# Fitting a minibinder to a DUF1877 family protein

How can a small protein cover exposed hydrophobic side chains when acidic ones lie all around them? That is the problem at this site on a DUF1877 family protein from Hamadaea. Tryptophans, isoleucines and methionines offer nonpolar packing, while nearby glutamates and aspartates need water or polar partners.

Target sequence: MGILTDYFAATPAEAAACQEHGPLPTDLPQLAAKWVEPTILLGRLWAAVDGVKYNQRRHHGDEEMLEPSDEEGPWVIRIREECRAAIAGIPDERIPELAAKWSEAEEWMRPEPDWLAKLIPELRAVARAGIGDRAMYVWICL

The starting binder has 64 residues and meets the site mainly through a helix: MKIEEDDKYSYIKLTKDGKEYVIEFPKDATSIDDVIYVKSDSDDPDEVRQIVLLIFFIYKKLKQ

This is the structural model for those sequences.
């Protein structure tokens, strides 16, 4: 059970093609995740990377929602480049500290630092693939 | 997900995996802390909080 939040790296055209079925049937760099909300949760990770307190106006991980969009979804949302870059640049030695800080976010459902320490390098790999003519996106399916 | 609105409030209903989630908030809400009503037949309060978070986020993106 859970809400799908599949993160992936794609060109704008590739991201638009993922609208109906997500990135899973493709060979795009991706992370099939659940419950990893792109605005607040990703923003809290971003703030932890920067070593500052979370600021909702500054640290929101989302940017545009791709069209077409409706009340039923699924939805494809582009991740802010600054957020992507912060995640892409996480050095291995900071992963345990960042996982611990991220696990403190009240928005988590049953957070565990060991699980987050595994999630961060997977998320980082998607972020690193989202360069050049690609960007980082999330596909959300309720 | 169904969205119904009047002059001041938004009402969102979602059915997910046989469970119902209903939230109400002012149309000018800027945070999930502004949500004034939550009904759910889920017995997991952390699950409810995460779904409310995602529903509120999607609503705001749709209204942009």
């Amino acid at each position: 059970m859970g809400i799908l939040t599949d993160y992936f790296a794609a060109t704008p055209a590739e991201a638009a093609a993922c609208q109906e079925h997500g990135p899973l049937p493709t060979d795009l760099p991706q992370l099939a995740a659940k419950w990893v909300e792109p605005t607040i949760l990703l923003g809290r990770l971003w703030a932890a990377v920067d070593g500052v307190k979370y600021n909702q106006r500054r640290h929101h991980g989302d940017e545009e929602m791709l069209e077409p969009s409706d009340e039923e979804g699924p939805w494809v949302i582009r991740i802010r480049e600054e957020c992507r870059a912060a995640i892409a640049g996480i050095p291995d030695e900071r992963i345990p500290e960042l996982a611990a800080k991220w696990s403190e976010a009240e928005e988590w459902m049953r957070p565990e630092p060991d699980w987050l320490a595994k999630l961060i390098p997977e998320l980082r790999a998607v972020a690193r693939a989202g360069i050049g003519d690609r960007a980082m996106y999330v596909w959300i399916c309720l | 997900m169904k969205i119904e609105e009047d002059d001041k409030y938004s009402y969102i209903k979602l059915t997910k995996d046989g469970k119902e989630y209903v939230i109400e908030f002012p149309k000018d809400a800027t945070s999930i802390d502004d949500v004034i009503y939550v009904k759910s037949d889920s017995d997991d309060p952390d699950e409810v909080r995460q779904i409310v978070l995602l529903i509120f986020f999607i609503y705001k993106k749709l209204k942009q």

Every structure here is computed, and every verdict on binding comes from a modelled interface, with nothing measured. Each candidate mutates the binder and is compared with the working design, the best one so far.

## The binder's helix and its flanks

Is F57→M + I58→V an upgrade over the starting design? Prediction: no, it is a sideways move.

Binder F57 starts against target P38, T39, D62, I77 and I140, and binder I58 against target W75 and I140. Both replacements are smaller, but the candidate has no reliable modelled pose, so contacts cannot explain the tie. The starting design stays.

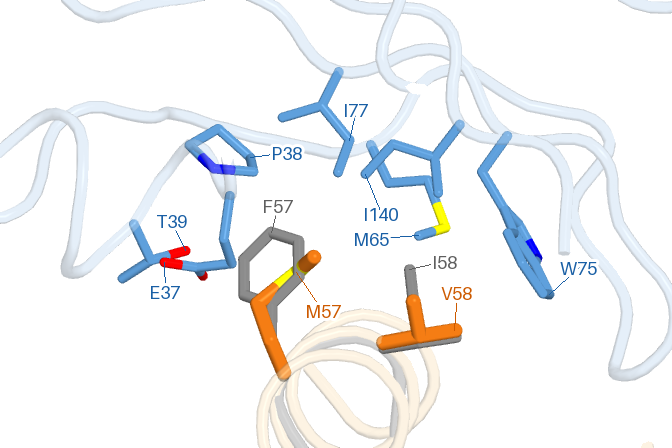
F57→M + I58→V near target T39, W75 and I140, with old side chains gray, new ones orange and target residues blue. These views use one predicted model apiece and draw its polar contacts as dashes; some don't hold up in repeat predictions, and the text doesn't count them.

Does K16→V + L53→M give better affinity than the working design has? Prediction: yes, better affinity.

On a binder strand, V16 touches target I3 where lysine touched target L142. In the helix, M53 keeps leucine's contacts with target E37, I40 and E107 and adds L41, plausibly through its longer reach. Binder D17 also gains a hydrogen bond to the target's G2 backbone. Either mutation could be responsible, and both carry forward.

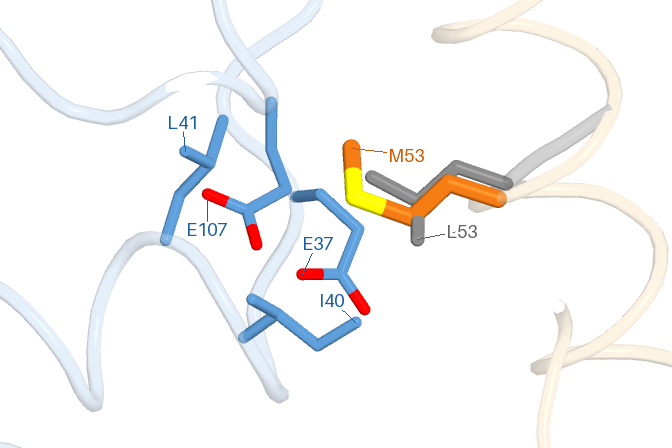
L53→M beside target E37, I40, L41 and E107.

What does F57→L + L62→H do to binding? Prediction: it weakens binding.

Binder F57 loses its ring beside target T39 and I77, while L62, which rests on target M65, S69 and D70, becomes more polar. The new pose is too uncertain to show which matters, and neither mutation is kept.

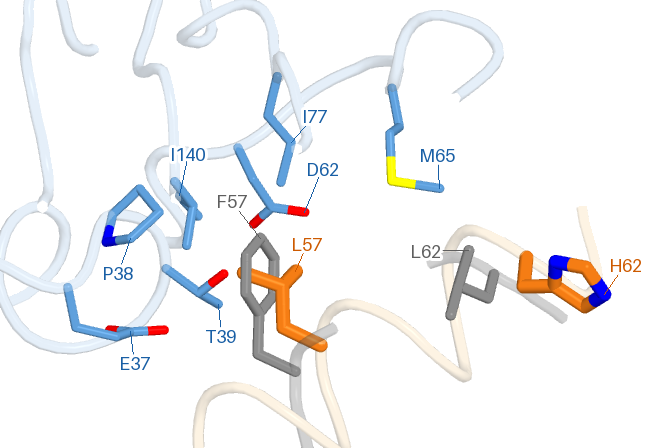
F57→L + L62→H near target T39, M65 and I77.

Does Q50→P + I55→M disrupt association with the target? Prediction: yes, association is disrupted.

Binder Q50 lies against target W35 and hydrogen-bonds to its backbone, and binder I55 touches target L142. Proline lacks a backbone NH and may distort the helix, though no dependable pose supports that inference. The pair is dropped.

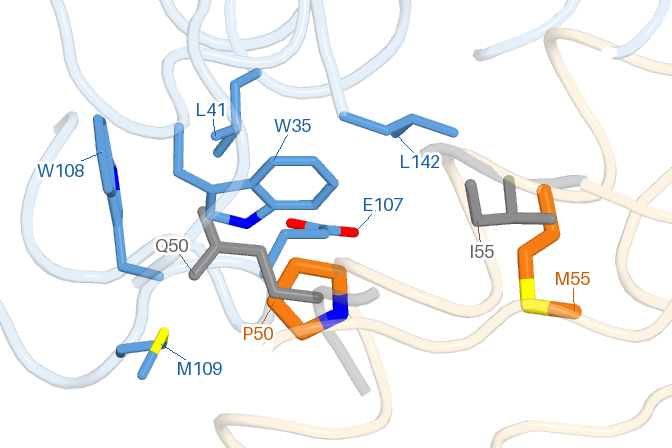
Q50→P + I55→M near target W35 and L142.

Does M1→H + M53→L favor or disfavor binding? Prediction: it disfavors binding.

Binder M1 touches target E71 and W75, and restoring leucine at 53 may give up the reach to target L41. The modelled placement is again unreliable, leaving the cause open. Both methionines stay.

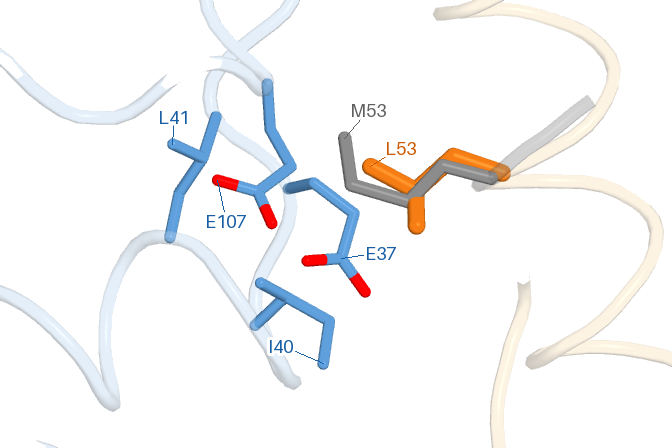
M53→L beside target E37, I40, L41 and E107.

## The tryptophan patch and the ends of the helix

Up, down or flat: where does Q50→M + L54→F send binding? Prediction: up.

Binder M50 gives up glutamine's hydrogen bond but lies against target W35, W108 and M109. Binder F54 retains leucine's contacts with target I3, W35 and E37 and extends to T5 and I140. Together they probably bury more nonpolar surface, and both join the working design.

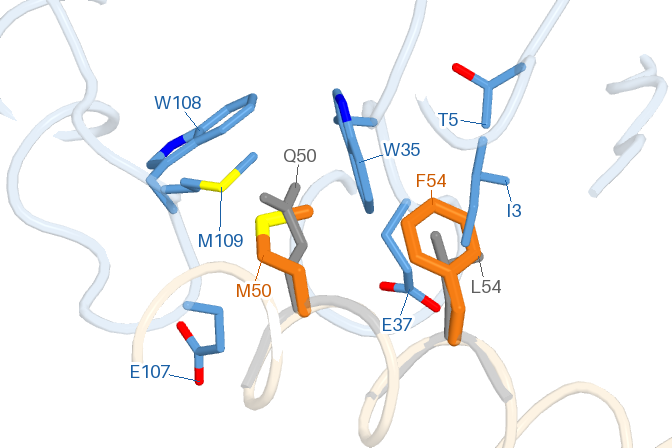
Q50→M + L54→F among target I3, T5, W35, W108 and M109.

Is M50→V + K61→F an upgrade over the working design? Prediction: no, it is a steep downgrade.

Valine at 50 is shorter, less suited to a helix, and misses target W108. Binder F61 reaches target I77 but loses lysine's salt bridge to target D62 and hydrogen bond to the E63 backbone. Binder I3 also leaves target E71. With so much shifting, no single cause stands out, and the pair is discarded.

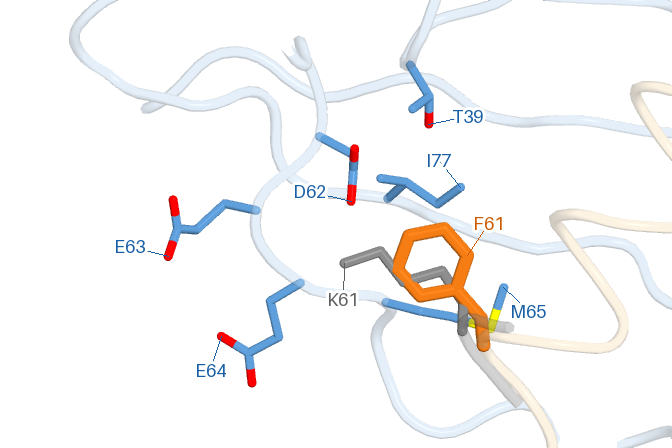
K61→F near target D62, E63, M65 and I77.

Does D46→E + L62→R improve affinity? Prediction: no, much poorer affinity.

Binder E46 preserves the salt bridge to target R110 and adds a hydrogen bond to its backbone. Arginine might seem suited to an acidic loop, yet binder R62 finds no lasting partner where leucine covered target M65, S69 and D70. That lost packing is the likelier cause, along with binder I3 leaving target E71. Neither mutation is kept.

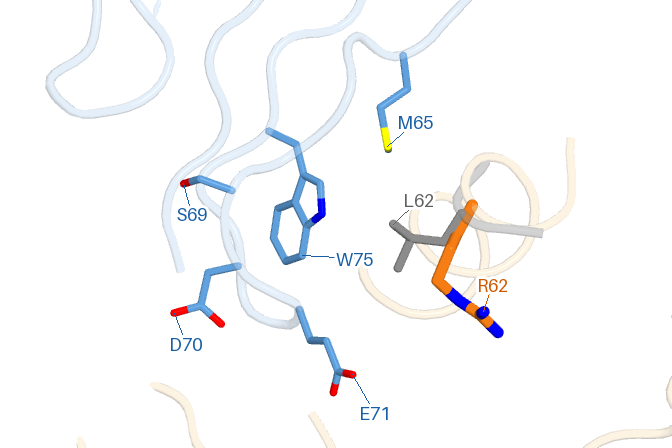
L62→R near target M65, S69, D70 and E71.

What does L14→I + E47→S do to binding? Prediction: it weakens binding.

Strand residue I14 sits more firmly on target L142 than leucine did, but helix residue S47 only grazes target M109, which glutamate packed against. Even a charged side chain can supply useful carbon surface, and serine may be too short. Binder I3 also loses its backbone hydrogen bond to target E71. The working design stands.

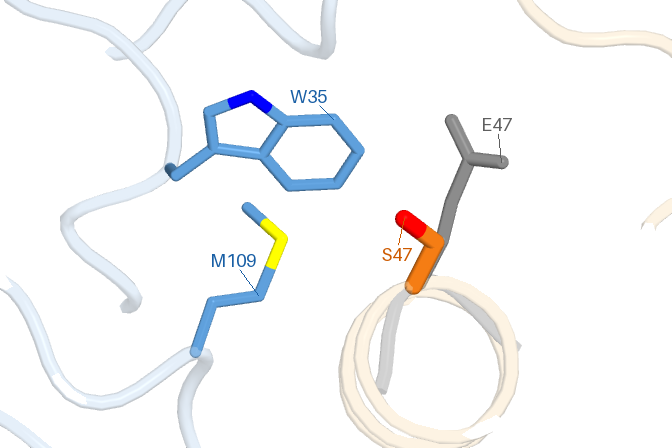
E47→S near target W35 and M109.

Does M50→A + K61→R disrupt association? Prediction: yes, association is disrupted.

Binder R61 keeps the salt bridge to target D62, while A50 retains target W35 but loses W108 and M109. Binder D46's salt bridge to target R110 also goes. As with valine, the result suggests that position 50 needs length, although neither shortening is tested alone. The pair is set aside.

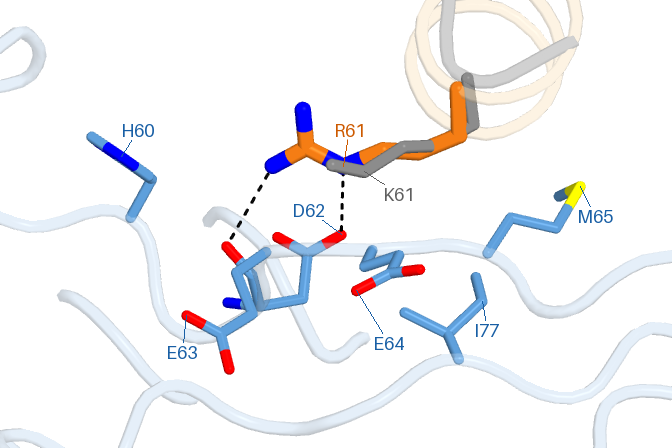
K61→R near target D62, E63 and M65.

## The binder's loops and the middle of the helix

Does M1→E + I51→M favor or disfavor binding? Prediction: it disfavors binding.

Binder M51 touches target I3 and W35 just as isoleucine does. At the binder's N-terminus, however, glutamate trades packing on target W75 for a place beside target E72. Repulsion between like charges is a plausible cost, amid several other shifts in contacts. Neither mutation carries forward.

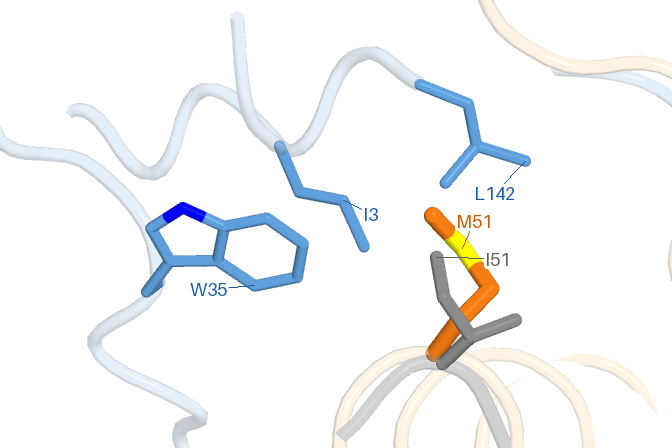
I51→M near target I3, W35 and L142.

Up, down or flat: what follows from D17→N + M53→N? Prediction: sharply down.

Binder N17 still touches target M1 but loses the hydrogen bond to the target's G2 backbone. Short, polar N53 abandons target E37, I40 and L41 and only brushes E107. Uncovering that hydrophobic patch probably hurts, though the lost hydrogen bond may share the blame. Both are dropped.

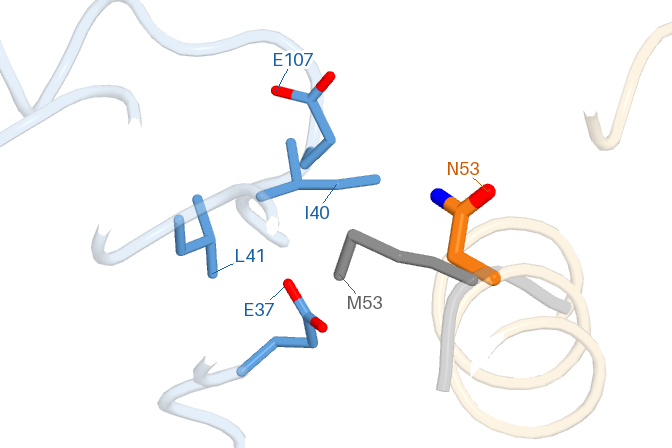
M53→N near target E37, I40, L41 and E107.

Is K8→L + S31→T an upgrade? Prediction: no, it is a sideways move.

Both positions lie in binder loops. Residue 8 has no persistent target contact as lysine or leucine, and residue 31 only skims target Q56 either way, so little is at stake. Binder D46 loses its salt bridge to target R110 without evident penalty. The working design is unchanged.

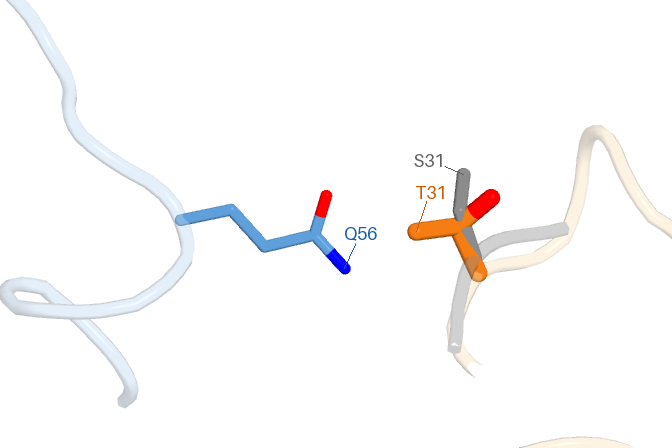
S31→T beside target Q56.

Does I3→V + I51→V give better affinity? Prediction: no, about equal affinity.

Binder V3 still touches target E71, losing its backbone hydrogen bond as binder M1 gains one to the same residue. Binder V51 holds target W35 but no longer reaches target I3. These small trims appear tolerated, but with no gain the isoleucines stay.

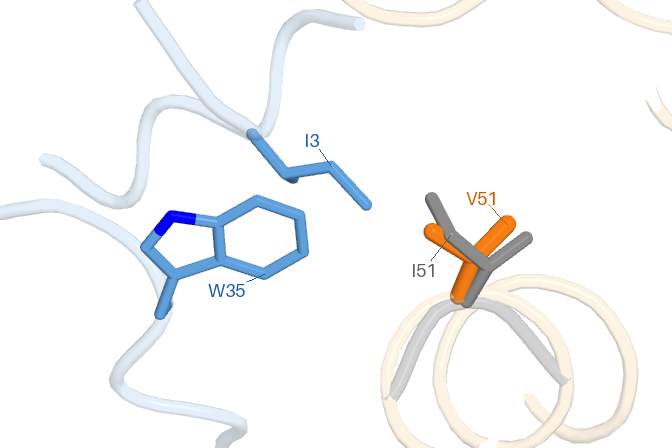
I51→V beside target I3 and W35.

## Around the target's acidic stretch

What does F57→N + K61→L do to binding? Prediction: it strengthens binding.

By now binder F57 touches only target T39 and I40. Asparagine keeps T39 and hydrogen-bonds to target E37. Binder L61 gives up lysine's salt bridge and hydrogen bond, stays against target D62 and M65, and adds I77. Phenylalanine at 61 also reached I77 in a candidate that fared badly, so shape or the accompanying mutation probably matters. N57 and L61 both carry forward.

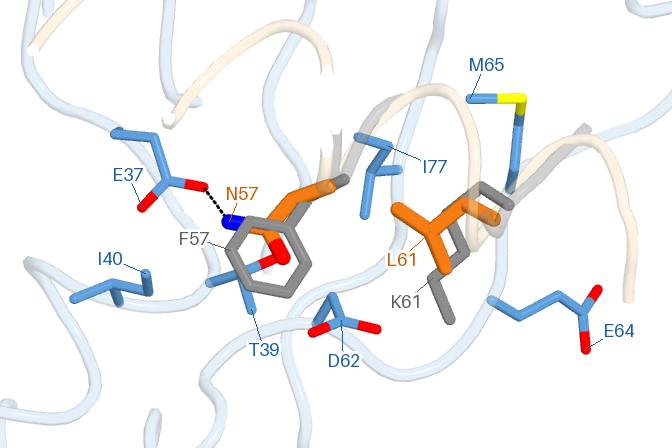
F57→N + K61→L among target E37, T39, D62, M65 and I77.

Does R49→H + L62→F disrupt association? Prediction: yes, association is disrupted.

Binder H49 touches target E107 but loses arginine's hydrogen bond to the target's E106 backbone. Binder F62 keeps target M65, S69 and D70 and adds E71. The contacts do not clearly explain the decline, though less positive charge near the glutamates could contribute. The pair is not kept.

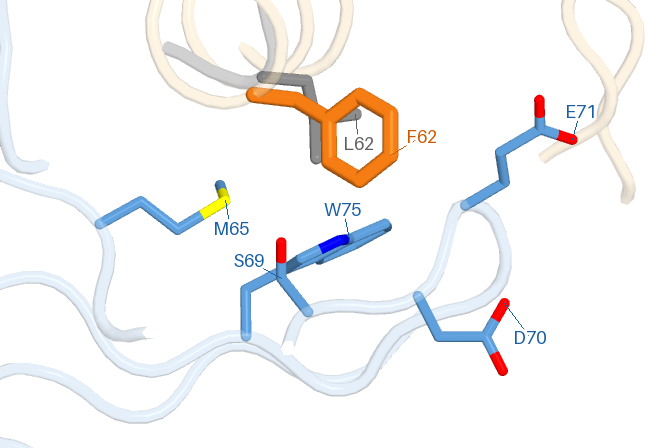
L62→F near target M65, S69, D70 and E71.

Does L14→V + K60→R favor or disfavor binding? Prediction: it favors binding.

Strand residue 14 grazes target L142 before and after. In the helix, R60 forms a salt bridge to target D62 where lysine had no stable partner. This restores a charge pairing once supplied by binder K61 and is the likelier source of the gain, even as binder N57 loses its hydrogen bond to target E37. Both mutations enter the working design.

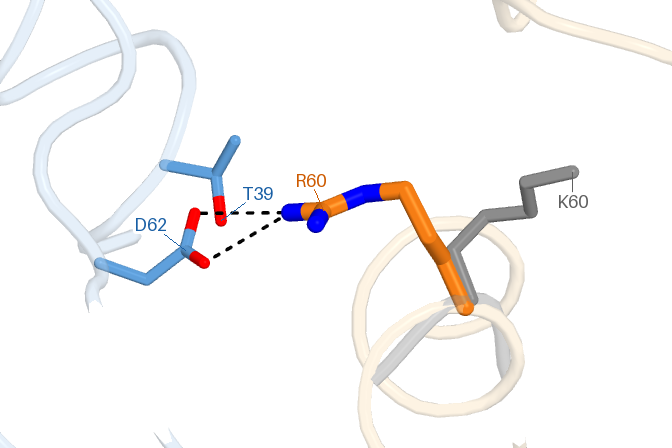
K60→R near target T39 and D62.

Up, down or flat: how does I3→Y + L61→H affect binding? Prediction: far down.

Binder Y3 loses both the packing and the backbone hydrogen bond at target E71. Binder H61 hydrogen-bonds to target D62 but lets go of I77, and binder L62 slips from target S69 and D70. The new polar contact apparently cannot offset this loosening. Both mutations are discarded.

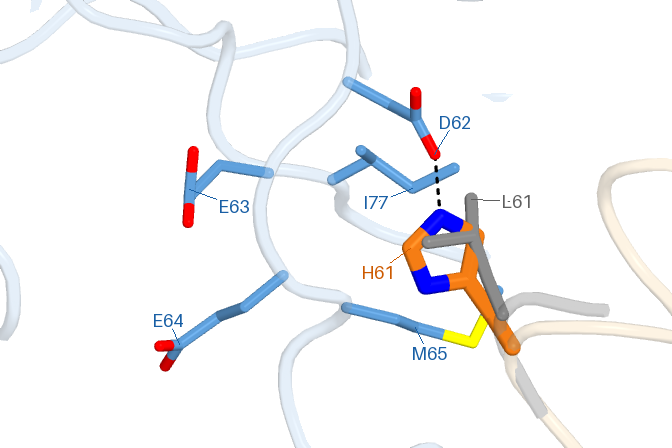
L61→H near target D62, E64, M65 and I77.

Is S31→T + K63→R an upgrade? Prediction: no, it is a sideways move.

Binder T31 now settles against target Q56, and R63, near the helix's end, brushes target E71 where lysine had no regular contact. Binder I3 loses its backbone hydrogen bond to target E71. These peripheral changes seem to count for little or cancel, and the working design stays.

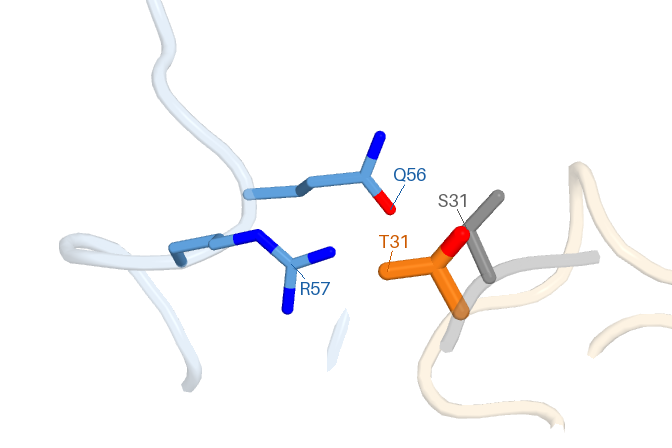
S31→T beside target Q56 and R57.

## The assembled interface

The best design overall carries L14→V + K16→V + Q50→M + L53→M + L54→F + F57→N + K60→R + K61→L. It is predicted to bind far better than the start, with a confidently modelled interface.

Final sequence: MKIEEDDKYSYIKVTVDGKEYVIEFPKDATSIDDVIYVKSDSDDPDEVRMIVMFIFNIYRLLKQ

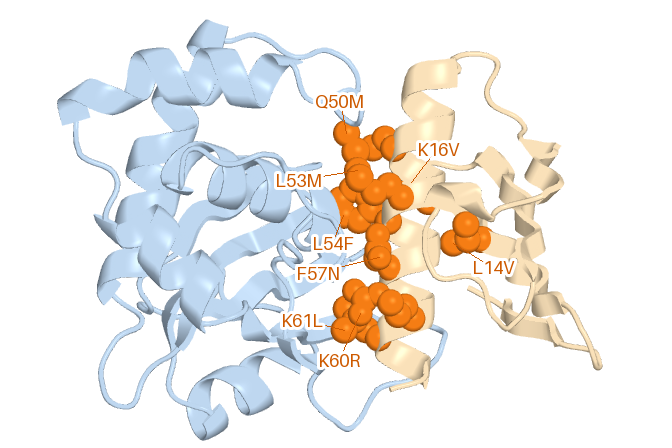
The final complex, with the target pale blue, the binder pale orange and side chains that differ from the start as orange spheres.

What does this target want? Since mutations come in pairs, single preferences remain inferences. The predictions favor a helix with large hydrophobic side chains at its center: methionine at 50 against target W35, W108 and M109, methionine at 53 against target I40 and L41, and phenylalanine at 54 against target I3, W35 and I140. Aliphatic residues at 51 and 58 cover target W35 and W75, and leucines at 61 and 62 meet target M65, with L61 also reaching I77. Position 57 accepts a small polar residue, at least alongside L61.

At the rim, the predictions favor complementary charge and backbone hydrogen bonds: binder R60 with target D62, binder D44 with target R110, binder D17 with target G2, and the binder's N-terminal backbone with target E71. They argue against short side chains at 47, 50 and 53, proline within the helix, an acid at position 1, tyrosine at 3, aromatic rings at 61, and replacing L62 with a polar or bulkier residue.